# Designing a nanobody against a Microbacteriaceae imine deaminase

This site gives a binder little to grip. It lies on a reactive intermediate/imine deaminase from Microbacteriaceae and consists mostly of loops rich in proline, glycine and alanine, with a few aromatic rings and acidic groups among them. The chemical problem is to cover these small nonpolar surfaces while accommodating the exposed backbone between them.

Target sequence: MTMKPLFTAEAPAPGGAYSQAMLAGDYIFTAGQVGLNPQTGETPADFREEVRQALANLRSVLAEGGADLNDVVRTMCLLTDIGNFAVFNEEYAAAFGEHRPARSTFGIALAGGFTVEIEAIAYTGGR

Starting nanobody: QVQLQESGGGLVQAGGSLRLSCAASGSTSGIIAMGWYRQAPGKQRELVAAINDAGLLDYANSVKGRFTISRDNAANTVYLQMNSLKPEDTAVYYCNVQKRPYYPGYNAYWGQGTQVTVSS

Backbone model:
Amino acid sequence: MTMKPLFTAEAPAPGGAYSQAMLAGDYIFTAGQVGLNPQTGETPADFREEVRQALANLRSVLAEGGADLNDVVRTMCLLTDIGNFAVFNEEYAAAFGEHRPARSTFGIALAGGFTVEIEAIAYTGGR
Amino acid sequence: QVQLQESGGGLVQAGGSLRLSCAASGSTSGIIAMGWYRQAPGKQRELVAAINDAGLLDYANSVKGRFTISRDNAANTVYLQMNSLKPEDTAVYYCNVQKRPYYPGYNAYWGQGTQVTVSS
Repeated sequence: MTMKPLFTAEAPAPGGAYSQAMLAGDYIFTAGQVGLNPQTGETPADFREEVRQALANLRSVLAEGGADLNDVVRTMCLLTDIGNFAVFNEEYAAAFGEHRPARSTFGIALAGGFTVEIEAIAYTGGR
Repeated sequence: QVQLQESGGGLVQAGGSLRLSCAASGSTSGIIAMGWYRQAPGKQRELVAAINDAGLLDYANSVKGRFTISRDNAANTVYLQMNSLKPEDTAVYYCNVQKRPYYPGYNAYWGQGTQVTVSS
């Protein structure tokens, strides 16, 4: 089984000693994606836009491994304020459409002043 | 703070070649990725090529096979060899550097751009 780190300039560079994602066999394991714009280095002030940016970054990382959101089997969704759950869920549902990965959502402190972080596991082994 | 100096742009005929370079100076420790974006008039800035500190590469599909990115880590310099240039490659080319952040934050730095014009 081959393990391979993935890199794209279309998502934020790692802030520490980790890869944006690891490809391992038919699975892709992403790092948590935050709402940072990789071209500007800035985070949207509006929470909804921060979620959209985090989802866009997740798409970019998955695409580097040949996957998209329909290949995601699990997400972990981290919010600094669980009171934002409804807005988060609206944007999440819009991005995933009819596809429903297994999901955990919970409140937790996040590094870097971010208010949302999303990580995913994708499976491409039926393609 | 990182300052970026691009060079190597200019006017060239279709089918020709140019080599862009970008030297990073200032607080250059922690540079994770260096690369090139381009922006044609009336269009959004798009990725051309990037290389990270482990040598992994990211190319736009429109330039694969024609452009080659490389990096001199000792000189904190990134190069873009552009071969088989087409008129649609005409744009301002911007050097970009992504640097490991201090908490809090993420640091992306941009050059002022260098014009590449490919005539038919």

All structures and binding outcomes here are computed, not measured. Residues are numbered sequentially along each chain, without an antibody numbering scheme.

In the starting model, the nanobody's CDR2 gathers around target F7, its framework meets target A9, E10 and Q39, and CDR3 reaches across the loops bearing target P12 to G16, L36 to G41, and A111 and G112. Each candidate makes one swap in the incumbent, the best design so far, and is compared with it.

## 1. A33R

A33R scores far below the starting design. The small CDR1 alanine rests against target F7, whereas the arginine candidate yields no reliable pose. A long, charged side chain probably cannot fit there, though without a pose this remains an inference.

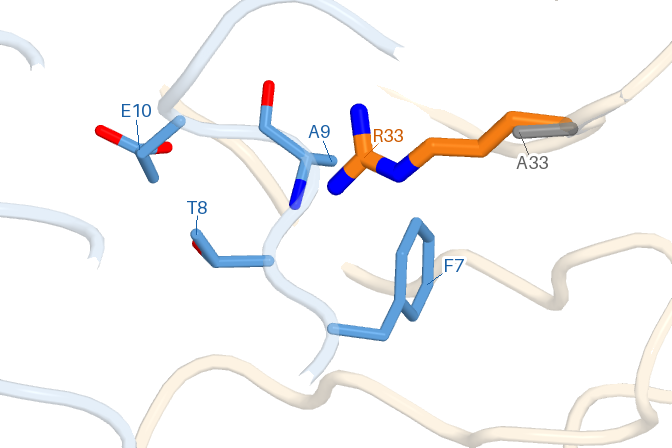
A33R laid onto the earlier design's pose near target F7, T8, A9 and E10, with the old side chain in gray, the new one in orange and target residues in blue. Dashes in these pictures mark polar contacts in a single prediction; the text counts only contacts that most of the models share.

## 2. R100L

With R100L, predicted binding is much weaker. The CDR3 arginine hydrogen-bonds to the backbone of target G16, which a leucine side chain cannot do. The candidate has no dependable pose, so the loss of that bond cannot be separated from a wider disturbance of the loop.

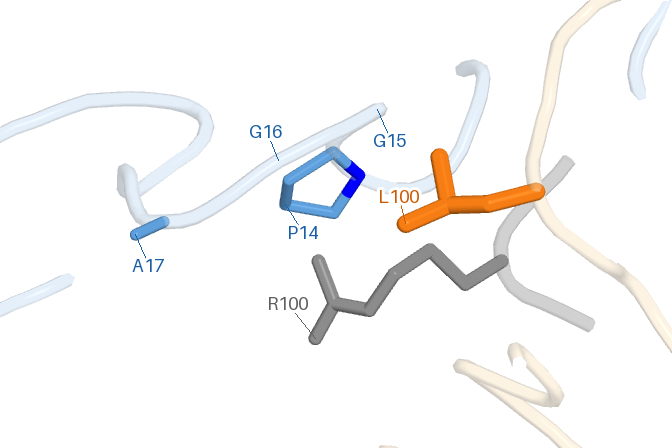
R100L beside target P14, G15, G16 and A17.

## 3. G105R

G105R scores above the starting design and becomes the incumbent. Neither residue makes a steady target contact at this CDR3 position, but its neighbors shift. Binder Y103 gains contact with target G112 and F114, and binder Y106 gains a hydrogen bond to the backbone of target A13, while binder Q98 leaves A13. Replacing a flexible glycine may settle the loop into a more useful shape.

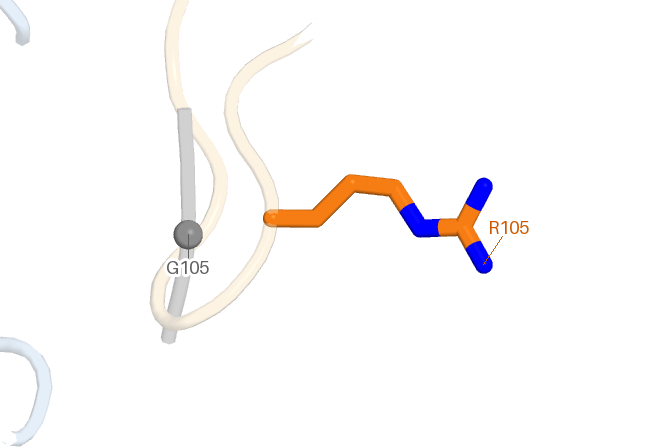
G105R, with no target residue close enough to be drawn.

## 4. A33P

Predicted binding weakens with A33P. Proline keeps the alanine's contact with target F7 and adds one with A13, so the contacts do not explain the decline. Its ring restricts the backbone and removes an amide hydrogen, which may suit this end of CDR1 poorly.

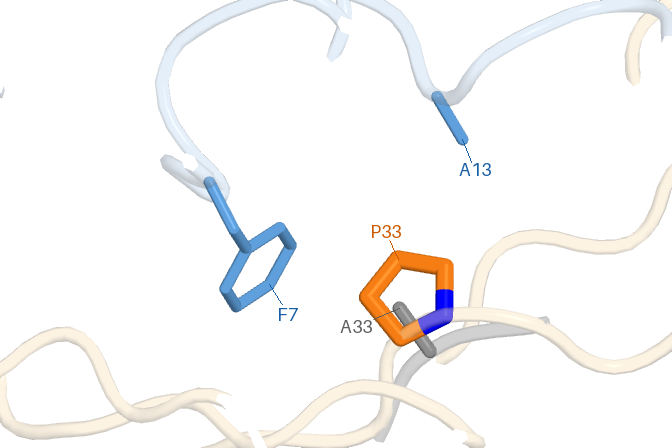
A33P with target F7 and A13.

## 5. I51W

The I51W candidate scores below the incumbent. Both side chains only graze target F7 from CDR2, and the changes appear elsewhere. Binder A33 loses F7, P101 loses target G15, and Y103 moves from target G112 toward G15 and Y18, while binder R100 gains a hydrogen bond to the G15 backbone. The swap may alter how the nanobody supports its loops.

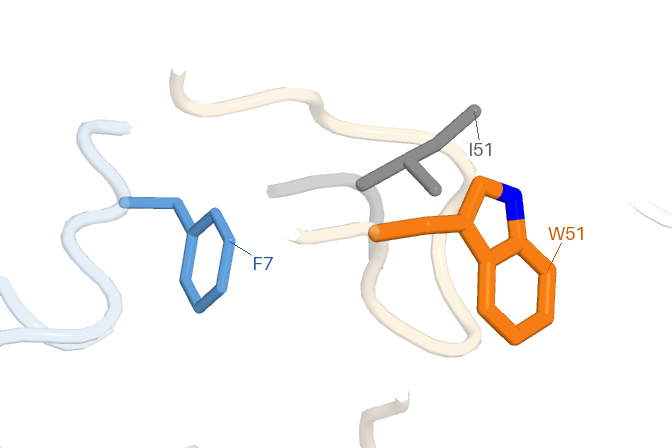
I51W near target F7.

## 6. N52S

N52S leaves predicted binding about the same, and the incumbent stays. Serine touches target F7 as asparagine does, suggesting that either small polar residue serves at this CDR2 position. In CDR3, P104 takes over target G112 and F114 from Y103, and R100 bonds to the backbone of target G15 as P101 leaves it, with no evident net benefit.

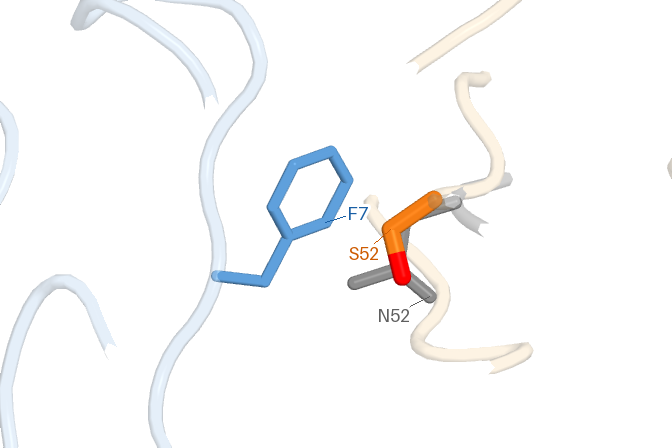
N52S against target F7.

## 7. Y106W

Y106W weakens predicted binding. The CDR3 tyrosine nestles among target P12, A13, L36, P38 and G41 and hydrogen-bonds to the A13 backbone. Tryptophan retains only P12, L36 and G41 and loses the bond. This space between two target loops appears to suit tyrosine's shape and polarity better than a larger ring system.

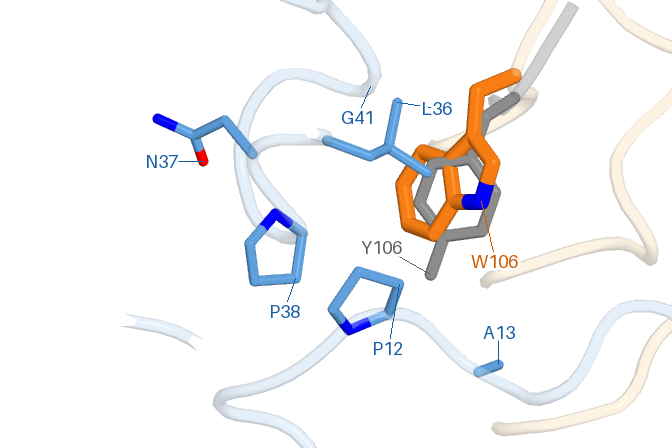
Y106W among target P12, A13, L36, N37, P38 and G41.

## 8. Y103A

Y103A also scores below the incumbent. The CDR3 tyrosine lies against target G112 and F114, while alanine makes no lasting contact. Binder P101 and Y106 also lose target G15 and G41, respectively. New contacts from binder Q98, P104 and A108 do not compensate, which suggests that the ring supplies useful surface.

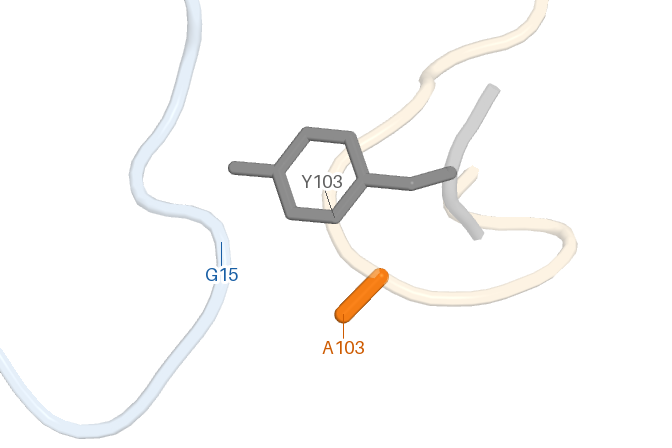
Y103A near target G15, with the old binder laid onto the new pose.

## 9. A108N

Predicted binding is weaker with A108N. The CDR3 alanine only brushes target P38 and Q39, whereas asparagine hydrogen-bonds to both backbones and lies against Q39. Meanwhile, binder Y106 loses its packing against target A13. The new bonds may not repay that disturbance and the cost of stripping water from an amide.

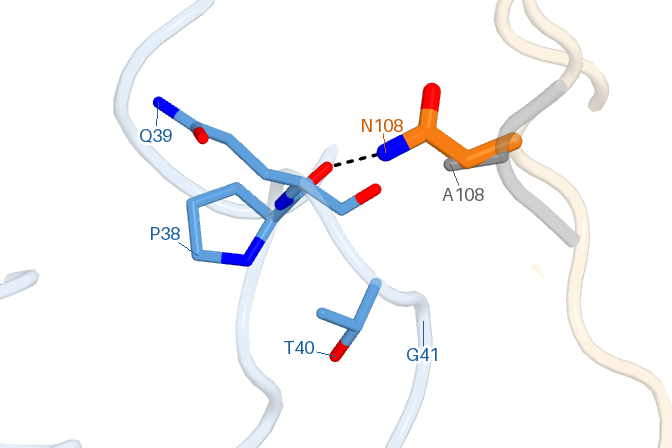
A108N beside target P38, Q39, T40 and G41.

## 10. L57Y

L57Y scores about level with the incumbent and is not carried forward. Leucine and tyrosine both sit at the fringe of target F7 and E64. This CDR2 position seems to have room for a ring without putting it to use.

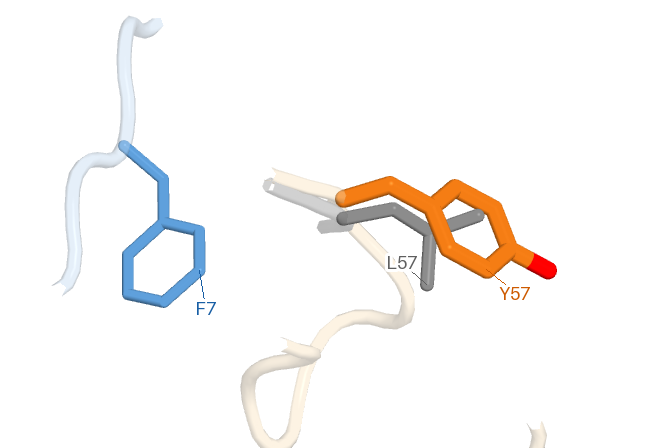
L57Y near target F7.

## 11. I51L

The conservative swap I51L scores below the incumbent. Leucine, like isoleucine, hardly reaches target F7, and binder A33 again loses its F7 contact. Since leucine and tryptophan both fare worse, size alone is an unlikely explanation. Isoleucine's branching close to the backbone may help hold the local structure.

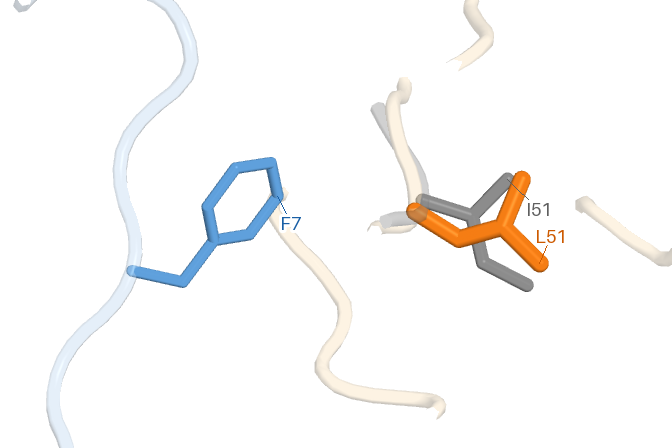
I51L near target F7.

## 12. P101I

P101I strengthens predicted binding and gives a new incumbent, G105R/P101I. The CDR3 proline touches target P14 and G15, but isoleucine has no steady partner. Binder Y103 moves from target G112 and F114 to Y18, and binder P104 settles against target A111 and F114. Removing proline's constraint plausibly allows this rearrangement. Binder A33 loses target F7 here too, so that loss need not mean a poorer score.

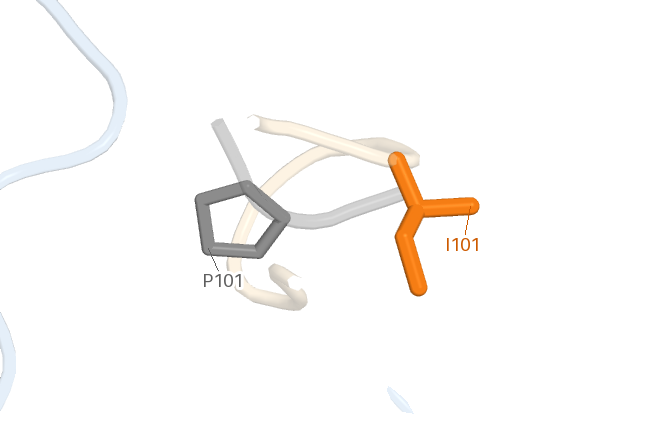
P101I with the old binder laid onto the new pose and no target residue close enough to be drawn.

## 13. R105Y

R105Y scores far below the incumbent. In the incumbent's rearranged loop, the arginine now engages the target directly, hydrogen-bonding to T43 and the G112 backbone and lying against G112 and F114. The tyrosine candidate gives no trustworthy pose. Arginine's combination of reach and hydrogen-bond donors seems hard to replace.

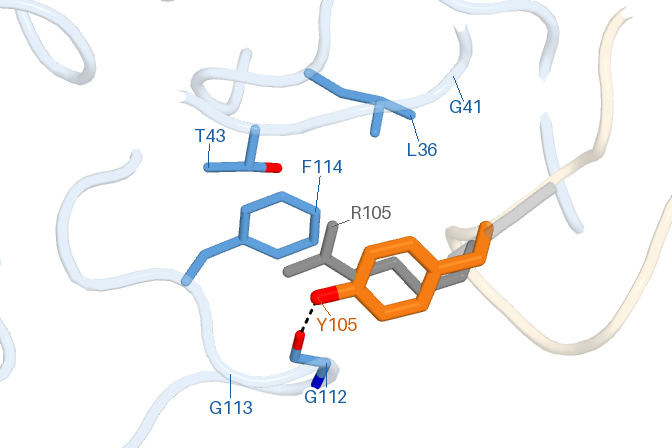
R105Y with target L36, G41, T43, G112, G113 and F114.

## 14. Q98K

With Q98K, predicted binding is stronger, and G105R/P101I/Q98K becomes the incumbent. The CDR3 glutamine hydrogen-bonds to the backbone of target P38, while lysine only skims A13 and P38. Binder Y106 regains contact with target A13, and framework W110 loses its bond to the backbone of target Q39. Better seating of Y106 may contribute, but the contacts do not clearly account for the gain.

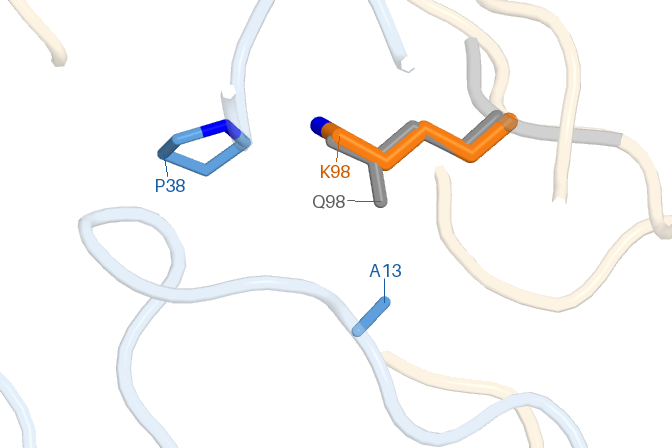
Q98K near target A13 and P38.

## 15. R105Y

R105Y, now made alongside K98, leaves predicted binding much weaker than the incumbent's. This time there is a pose to inspect. Tyrosine keeps the arginine's contact with target F114 and its bond to the G112 backbone, and adds packing against L36 and G112. However, the hydrogen bond to target T43 disappears, and binder P104 loses target A111. Extra nonpolar contact apparently cannot substitute for arginine's polar fit.

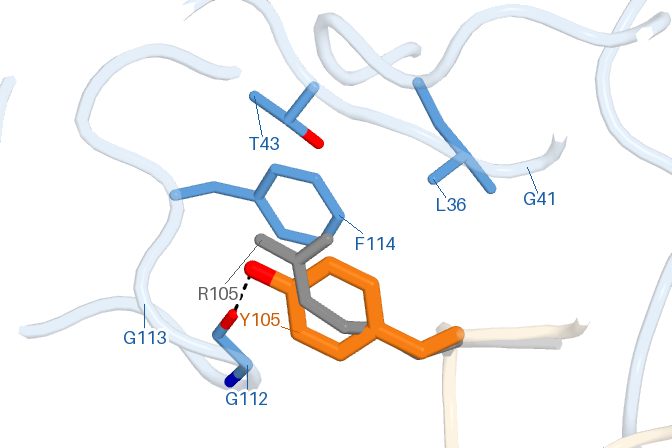
R105Y in the K98 background, with target L36, G41, T43, G112, G113 and F114.

## The resulting design

The best design is Q98K/P101I/G105R. It scores far above the start, and its interface is predicted with confidence.

Final nanobody: QVQLQESGGGLVQAGGSLRLSCAASGSTSGIIAMGWYRQAPGKQRELVAAINDAGLLDYANSVKGRFTISRDNAANTVYLQMNSLKPEDTAVYYCNVKKRIYYPRYNAYWGQGTQVTVSS

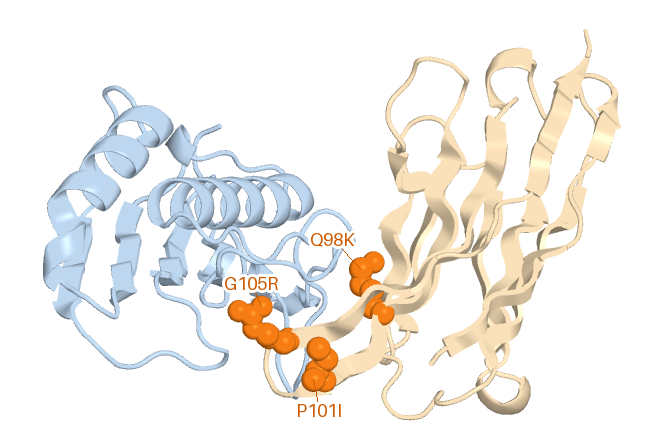
The whole final complex, with the target in pale blue, the binder in pale orange and the side chains that differ from the start as orange spheres.

## What this target wants

The predictions favor a CDR3 that combines rings with well-placed hydrogen bonds. Binder Y106 sits among target P12, A13, L36, P38 and G41, finally bonding to the P38 backbone, and tyrosine suits it better than tryptophan. Binder Y103 provides a ring against target Y18 and A111, with P104 covering A111 and F114. Position 105 favors arginine, which reaches target T43 and the G112 backbone. Lysine at 98 and isoleucine at 101 appear to help indirectly.

Across the interface, binder A50, N52, L56 and D58 surround target F7, and D58 hydrogen-bonds to T8 and the A9 backbone. Framework L47 covers target A9 and E10, while Y37 and W110 meet Q39. Of these binder positions, only 52 is varied, and it tolerates serine. The closeness of binder D58 to the like-charged target E64 remains untested.

The models argue for keeping binder A33, I51 and A108, and against leucine at 100, although R100 has no steady contact in the final complex. They also discourage judging a swap by its added contacts: proline at 33, asparagine at 108 and tyrosine at 105 each gain some, yet all weaken predicted binding.